# A minibinder for an Arthrobacter STAS/SEC14 domain-containing protein

The target is a STAS/SEC14 domain-containing protein from Arthrobacter.

Target sequence: MNTSCITTTTERHPDAGETQRLTLREDGILHVWWRPSTVVSVDDARATLDASLLNPGSRRILMRMTAVTFTNAARRAICTEQGITAIALLGEDPVDRVVAAFADNAAHPAQFFTSEDAAVDWLDTFA

Starting binder sequence: SKEELLEIILELIKRGLYETIKKGGDYYIYIEFDPASNKYYAAVFYDDDDDDDNDLKIFEIDA

Here is the predicted structure of the unmutated complex.
Amino acid sequence: MNTSCITTTTERHPDAGETQRLTLREDGILHVWWRPSTVVSVDDARATLDASLLNPGSRRILMRMTAVTFTNAARRAICTEQGITAIALLGEDPVDRVVAAFADNAAHPAQFFTSEDAAVDWLDTFA
Amino acid sequence: SKEELLEIILELIKRGLYETIKKGGDYYIYIEFDPASNKYYAAVFYDDDDDDDNDLKIFEIDA
Repeated sequence: MNTSCITTTTERHPDAGETQRLTLREDGILHVWWRPSTVVSVDDARATLDASLLNPGSRRILMRMTAVTFTNAARRAICTEQGITAIALLGEDPVDRVVAAFADNAAHPAQFFTSEDAAVDWLDTFA
Repeated sequence: SKEELLEIILELIKRGLYETIKKGGDYYIYIEFDPASNKYYAAVFYDDDDDDDNDLKIFEIDA
């Protein structure tokens, strides 16, 4: 069972059944975490994209995608969403890196990282 | 087929072509070499499926 929740002020630990957690960081970056082995559906991707509208002037998204894959419809939604400022894809290994390669086709800046600090620094260049 | 994709990927590696390539239908292949593991990693992305299925294929190939 896939479960998601969103918070706006504090980091929360995922519940046991939770596959997606959305956190709006104090710096305005939307952080999405998917449970490893999740296949991100178009509905999950849409929820993330819509949540970034909480900061509509600077829709910067940090996608933690360790051991995560995306359906074709999810990849299309991410790549074609208008008004995205930038998306950082954060993973750990070479499999994550090649999975993230779909983002090269995005209408907005998108880049893969293996360091959360580097990803946040990169997203800050768009602030 | 998966066997046909593997043959294409191996040929691309042999020729030193590590980039996105669109082949037949609406798909592309991304290949990257990882020196730490001494392996090639490839992902095949399809763009012709309207449903919300996971059609991504991943290959790990010893260098």

Nothing here has been assayed; all structures and effects on binding are a model's predictions.

## The acidic loop and the contact with target Arg97

The first variant changes asparagine 54 to lysine in the starting binder, which serves as the template. This loop asparagine rests against the target's Val39 and hydrogen-bonds to its Thr69. The binder bearing lysine is predicted to underperform the template. It has no reliable placement on the target, perhaps because a long, charged side chain cannot reproduce the short amide's hydrogen bond. Asn54 stays.

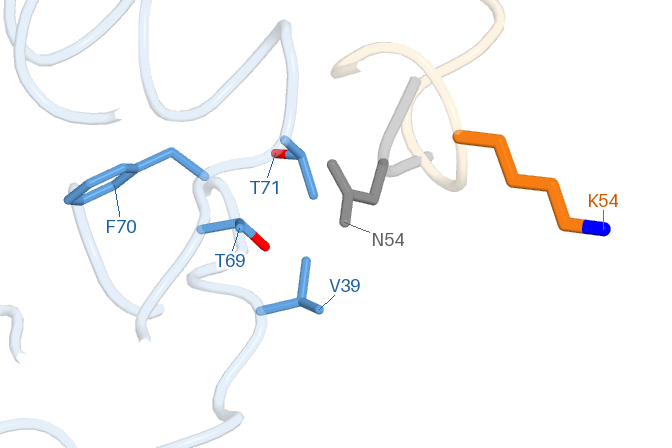
Asparagine 54 to lysine near target Val39 and Thr69, with the old side chain gray, the new one orange and target residues blue. The close-ups each come from a single predicted structure, whose polar contacts are dashed; a bond that most other predictions lack is treated as absent in the text.

The next variant pairs aspartate 47 to asparagine with aspartate 53 to tyrosine. In the binder's loop, Asp47 forms a salt bridge with target Arg76, while Asp53 grazes target Thr71 and Asn72. This variant's predicted binding is on par with that of the template, which is retained. Neither new residue holds a steady contact, though binder Tyr30 gains a hydrogen bond to target Arg97. The salt bridge may be dispensable, or its loss offset.

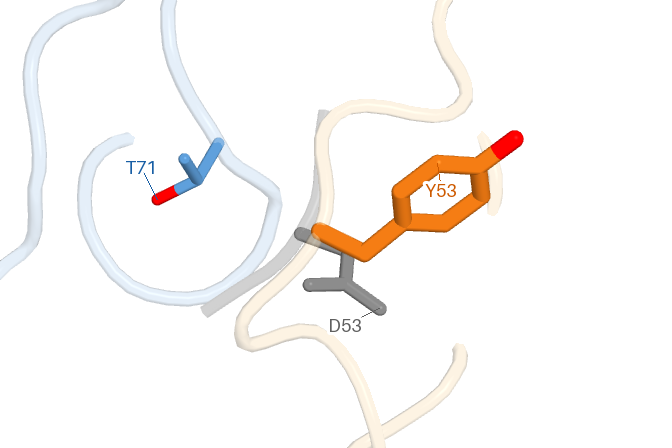
Aspartate 53 to tyrosine beside target Thr71.

Glutamate 32 to glutamine comes with aspartate 47 to threonine. Glu32, on the binder's first strand, lies against target Arg97 and pairs with its charge, as Asp47 pairs with target Arg76. The combination is a predicted gain for binding and becomes the template. Gln32 still lies against Arg97, and Thr47 only brushes target Asn72 and Arg76. Both salt bridges are gone, so the contacts do not explain the gain, and neither replacement can take sole credit.

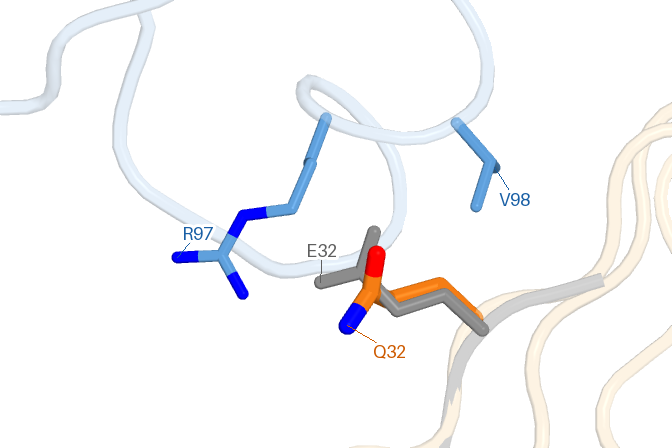
Glutamate 32 to glutamine beside target Arg97 and Val98.

## The strands and loop around the target's hydrophobic helix

Tyrosine 30 to methionine is combined with leucine 56 to glutamine. Tyr30, on the first strand, covers target Val98 and Ala101, and the loop's Leu56 sits against target Thr69 and Val99. For predicted binding, the pair is very harmful and is dropped. No dependable bound structure emerges. Losing a broad ring or making a nonpolar contact polar could each be responsible.

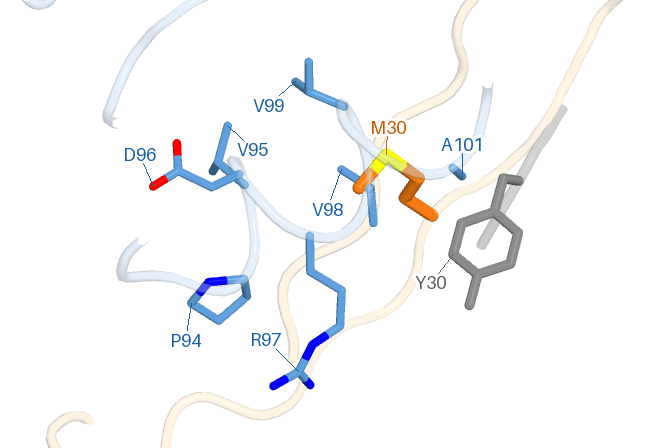
Tyrosine 30 to methionine, overlaid on the template's pose near target Val98 and Ala101.

Another variant joins tyrosine 28 to phenylalanine with tyrosine 46 to alanine, one on each strand. Tyr28 hydrogen-bonds to target Asn105, and the backbone of Tyr46 to target Arg75. According to the model, the pair likely diminishes binding, so both tyrosines stay. Phe28 leans on target Phe102, while Ala46 scarcely reaches target Asn72 and Arg75. Both hydrogen bonds disappear, and the new packing apparently does not compensate.

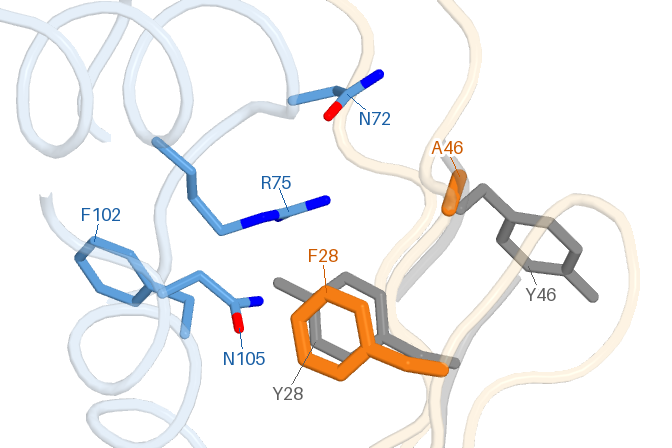
Tyrosine 28 to phenylalanine and tyrosine 46 to alanine, with target Asn72, Arg75, Phe102 and Asn105.

In the loop, aspartate 51 to phenylalanine accompanies aspartate 53 to asparagine. Asp51 lightly touches target Asn72 and Ala73, and Asp53 target Thr71 and Asn72. Set against the template, the prediction is far worse, and the variant is discarded. The model cannot place it with confidence. Such faint contacts do not explain the loss, which may instead reflect a change in loop shape.

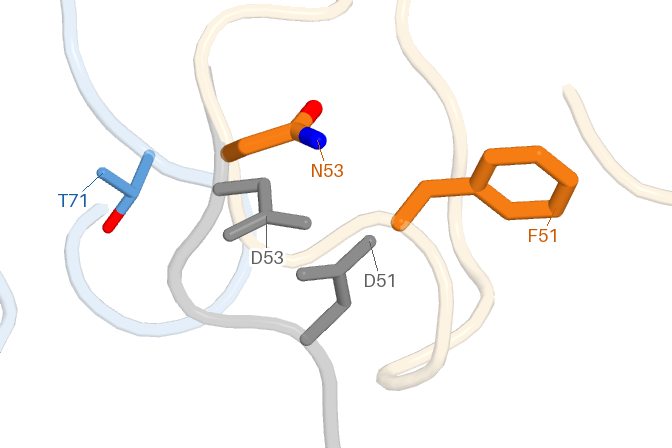
Aspartate 51 to phenylalanine and aspartate 53 to asparagine near target Thr71.

Leucine 56 to phenylalanine alters only the side chain that meets target Thr69 and Val99. The binder bearing it is expected to fall far short of the template, so leucine stays. Its position on the target is unresolved. Hydrophobicity alone seems insufficient here, since a rigid ring may not fit where a branched chain does.

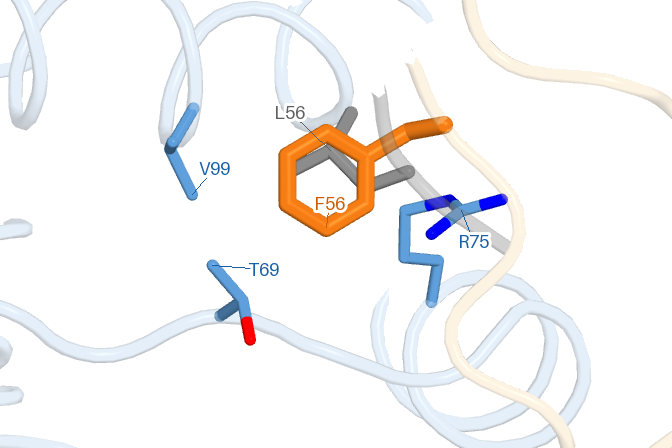
Leucine 56 to phenylalanine among target Thr69, Arg75 and Val99.

On the second strand, tyrosine 41 to leucine is made together with alanine 43 to leucine. Tyr41 spans target Pro94, Val95 and Val98, and Ala43 also meets Val98. This variant's modelled binding is much weaker than that of the template, which stands. No convincing complex forms. One replacement shrinks a broad contact and the other enlarges a small one, so either might spoil the fit around Val98.

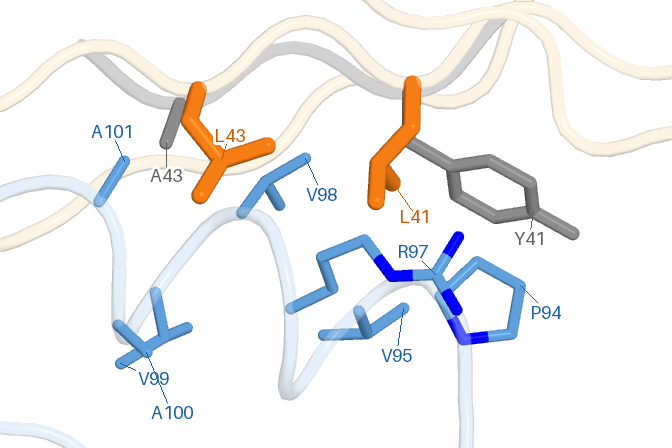
Tyrosine 41 to leucine and alanine 43 to leucine, overlaid on the template's pose near target Pro94, Val95 and Val98.

Alanine 42 to glycine is paired with aspartate 52 to glutamate. The strand's Ala42 just grazes target Val98. The loop's Asp52 nestles among target Ser41, Val42, Thr71 and Ala73, hydrogen-bonding to Thr71 and the Val42 backbone. The pair amounts to a large predicted loss and is not kept. The binder's placement becomes uncertain. Glutamate may carry the charge beyond its hydrogen-bonding partners, or glycine may loosen the strand.

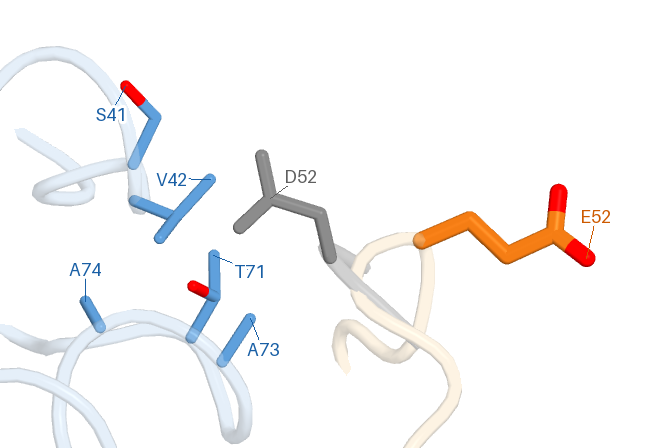
Aspartate 52 to glutamate, overlaid on the template's pose near target Ser41, Val42 and Thr71.

Phenylalanine 45 to methionine changes a second-strand residue that contacts target Arg75, Val99 and Phe102. For binding, the replacement is computed to be harmful, and it is set aside. Met45 still meets Arg75 and Phe102 but loses Val99. A flexible chain probably fills this site less well than a flat ring.

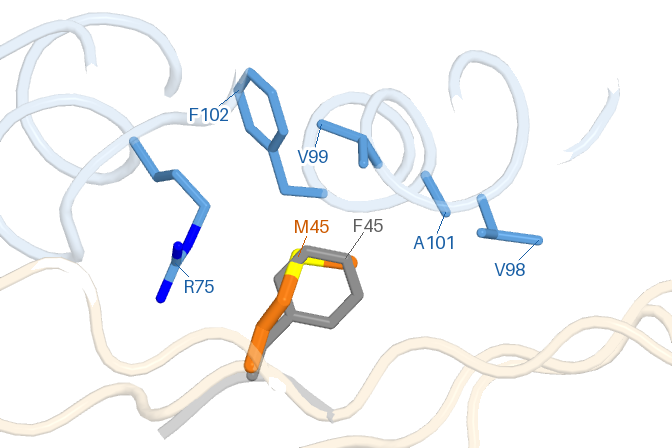
Phenylalanine 45 to methionine among target Arg75, Val99 and Phe102.

Tyrosine 30 to phenylalanine comes with leucine 56 to glutamate. The tyrosine lies over target Val98 and Ala101, the leucine against target Thr69 and Val99. The model indicates that the pair likely diminishes binding greatly, leaving the template unchanged. No bound arrangement is trustworthy. A charge beside Val99 is a plausible cause, though the missing hydroxyl may also matter.

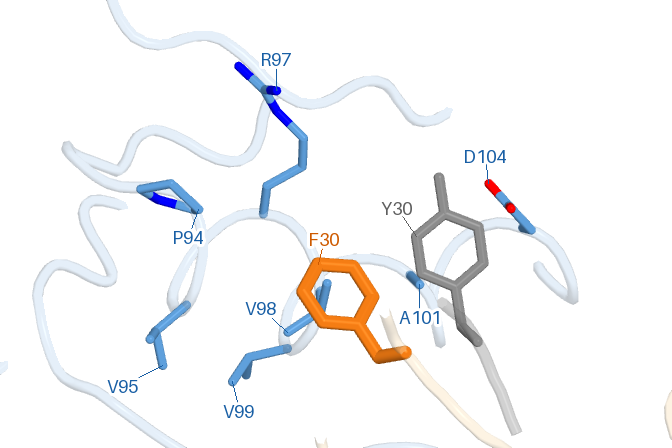
Tyrosine 30 to phenylalanine, overlaid on the template's pose near target Arg97, Val98 and Ala101.

Tyrosine 28 to lysine and alanine 42 to tryptophan alter, respectively, a hydrogen-bonding partner of target Asn105 and a marginal neighbor of target Val98. Relative to the template, the computed result is far worse, and neither is kept. The model finds no settled complex. Lysine may substitute poorly for the ring, or tryptophan's bulk may disturb the binder's own fold.

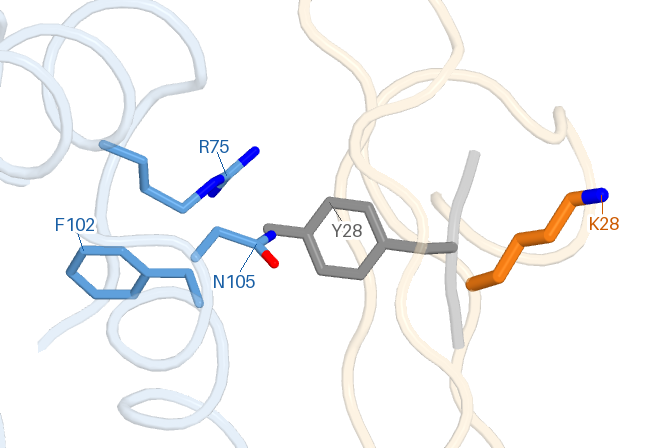
Tyrosine 28 to lysine near target Arg75, Phe102 and Asn105.

Alanine 43 to tyrosine replaces the methyl group resting on target Val98. The binder bearing tyrosine is predicted to underperform the template by a wide margin, so Ala43 remains. It cannot be positioned reliably. As the earlier variant containing Leu43 also suggests, the strand may lie too close to the helix for a large side chain.

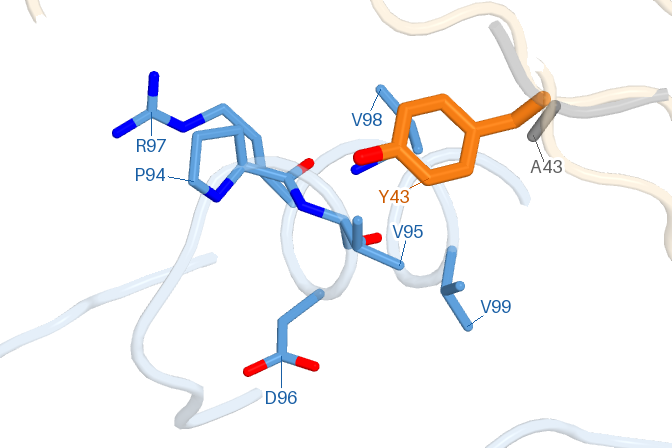
Alanine 43 to tyrosine, overlaid on the template's pose near target Val95, Val98 and Val99.

## The polar contacts

Threonine 47 to aspartate restores a starting residue, alongside aspartate 51 to isoleucine. Both loop residues skim target Asn72, with Thr47 also near target Arg76 and Asp51 near target Ala73. This variant's expected binding is far weaker than the template's, and it is dropped. It has no well-defined bound position. Since the starting binder accommodates Asp47, suspicion falls on Ile51, although its effect is not isolated.

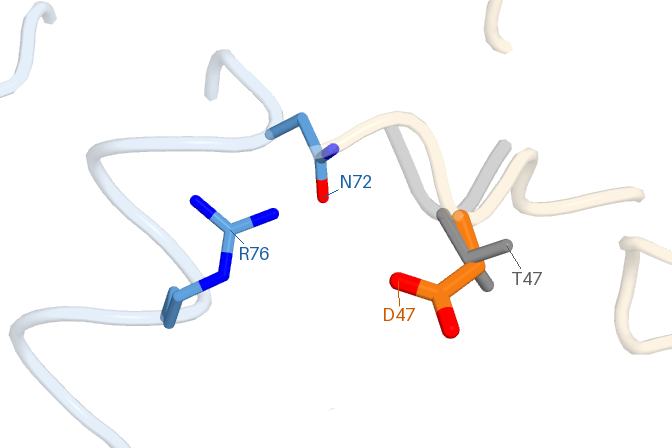
Threonine 47 to aspartate beside target Asn72 and Arg76.

Glutamine 32 to phenylalanine puts a ring where the first strand meets target Arg97. It is a large loss for modelled binding, and Gln32 stays. No credible complex is obtained. Although rings can stack on arginine, this position seems to suit a flexible polar chain such as glutamine or glutamate.

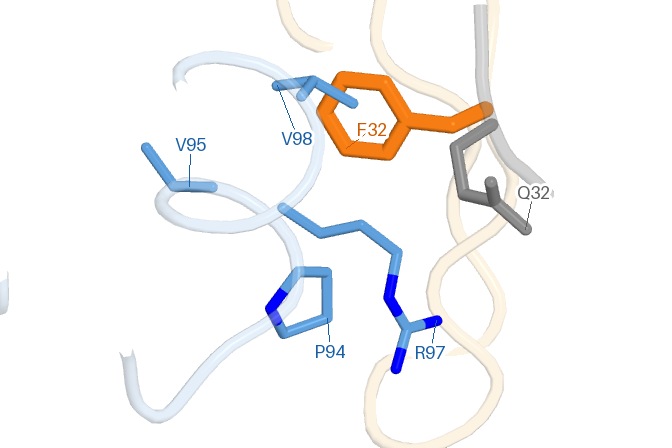
Glutamine 32 to phenylalanine, overlaid on the template's pose near target Pro94, Arg97 and Val98.

Aspartate 52 to threonine is combined with aspartate 55 to glutamine. In the loop, Asp52 hydrogen-bonds to target Val42 and Thr71, and Asp55 forms a salt bridge with target Arg75. For binding, the pair is predicted to be severely harmful, and both aspartates are retained. The bound geometry is uncertain. Both variants that alter Asp52 fare badly, hinting at a precise fit, but each carries a second replacement.

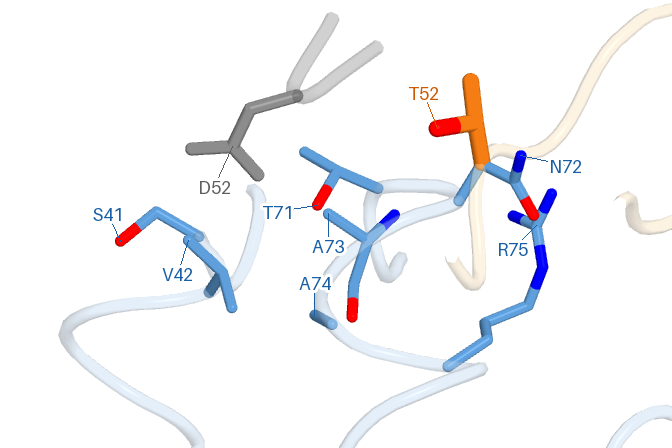
Aspartate 52 to threonine, overlaid on the template's pose near target Ser41, Val42 and Thr71.

## The site between target Arg75 and Phe102, and the adjoining loop

Phenylalanine 45 to tryptophan enlarges the ring that meets target Arg75, Val99 and Phe102. By the model's account, it likely enhances binding greatly, and this variant becomes the template. Trp45 lies against target Arg75, Ala101 and Phe102. In the binder's loop, Asp49 gains packing and a hydrogen bond with target Asn72, and Asp53 forms a backbone-to-backbone hydrogen bond with the same residue. Binder Tyr28 loses its bond to target Asn105. The broader ring probably fills the site better and may help seat the loop.

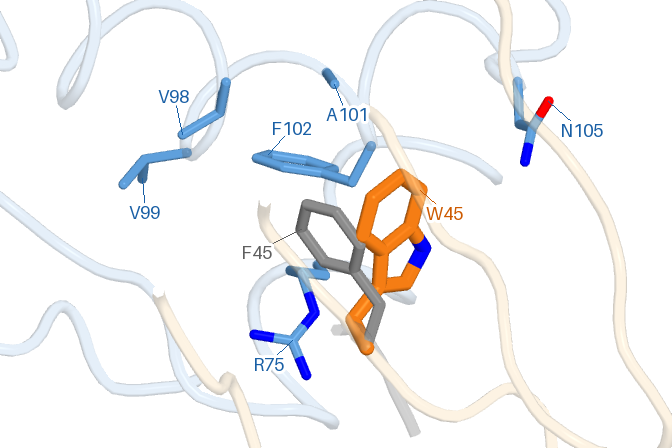
Phenylalanine 45 to tryptophan among target Arg75, Ala101 and Phe102.

Aspartate 51 to proline changes a loop residue whose backbone now hydrogen-bonds to that of target Ala73. Compared with the template, the prediction is far worse, so Asp51 stays. The binder shifts, bringing Pro51 against target Asp93 and Pro94. Binder Asp49 loses its hold on target Asn72, and Asp52 its contact with target Ser41. Proline restricts the backbone, and the poor showing of all three variants at this position suggests that aspartate supports the loop's shape.

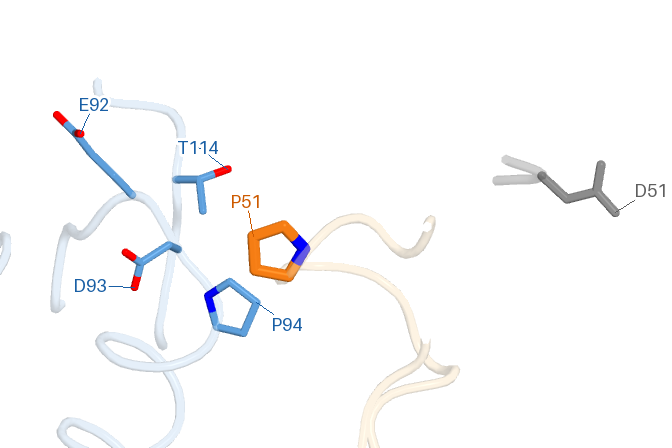
Aspartate 51 to proline near target Asp93 and Pro94, with the template overlaid on the new pose.

Tryptophan 45 to tyrosine places a smaller ring against target Arg75, Ala101 and Phe102. The binder bearing tyrosine is predicted to perform far below the template, which keeps Trp45. It finds no secure placement. Because phenylalanine and methionine both allow a defined complex, size alone seems an incomplete explanation, and the hydroxyl may be poorly accommodated.

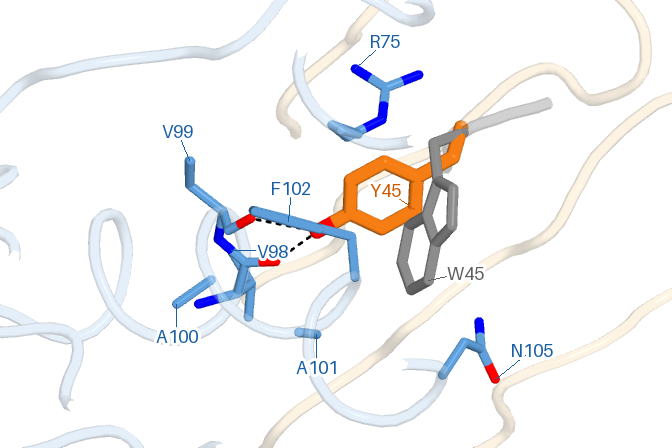
Tryptophan 45 to tyrosine among target Arg75, Ala101 and Phe102.

## The whole interface

The best design carries glutamate 32 to glutamine, phenylalanine 45 to tryptophan and aspartate 47 to threonine. Its interface is modelled with confidence, and its predicted binding is far better than the starting binder's.

Final sequence: SKEELLEIILELIKRGLYETIKKGGDYYIYIQFDPASNKYYAAVWYTDDDDDDNDLKIFEIDA

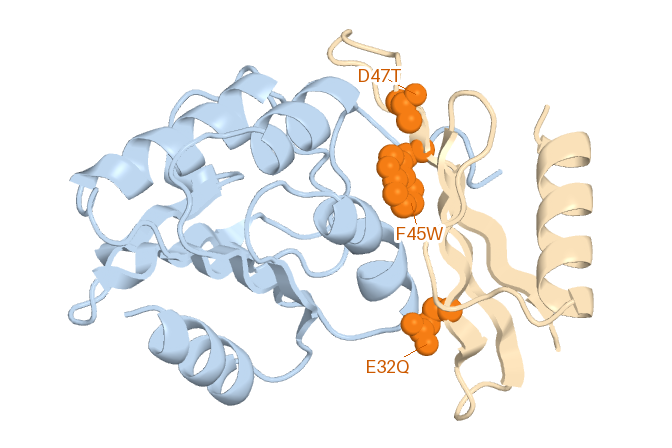
The final complex, with the target pale blue, the binder pale orange and side chains that differ from the start as orange spheres.

The predictions favor a binder whose strands fit closely over the target's helix from Pro94 to Phe102. The clearest preference is tryptophan at binder position 45, against target Arg75, Ala101 and Phe102. Around target Val98, they favor a small Ala43 flanked by Tyr30 and Tyr41, though these tyrosines are changed only in paired replacements. Position 56 suits leucine against target Val99, and position 32 a flexible polar chain along target Arg97. Salt bridges to target Arg76 and Arg97 appear unnecessary.

In the binder's loop, the predictions favor short polar residues: Asp52 bonding to target Val42 and Thr71, Asn54 to target Thr69, and Asp51 beside target Ala73. They disfavor phenylalanine at 32 or 56, bulk at 43, methionine or tyrosine at 45, lysine at 54, and proline, and probably other nonpolar residues, at 51.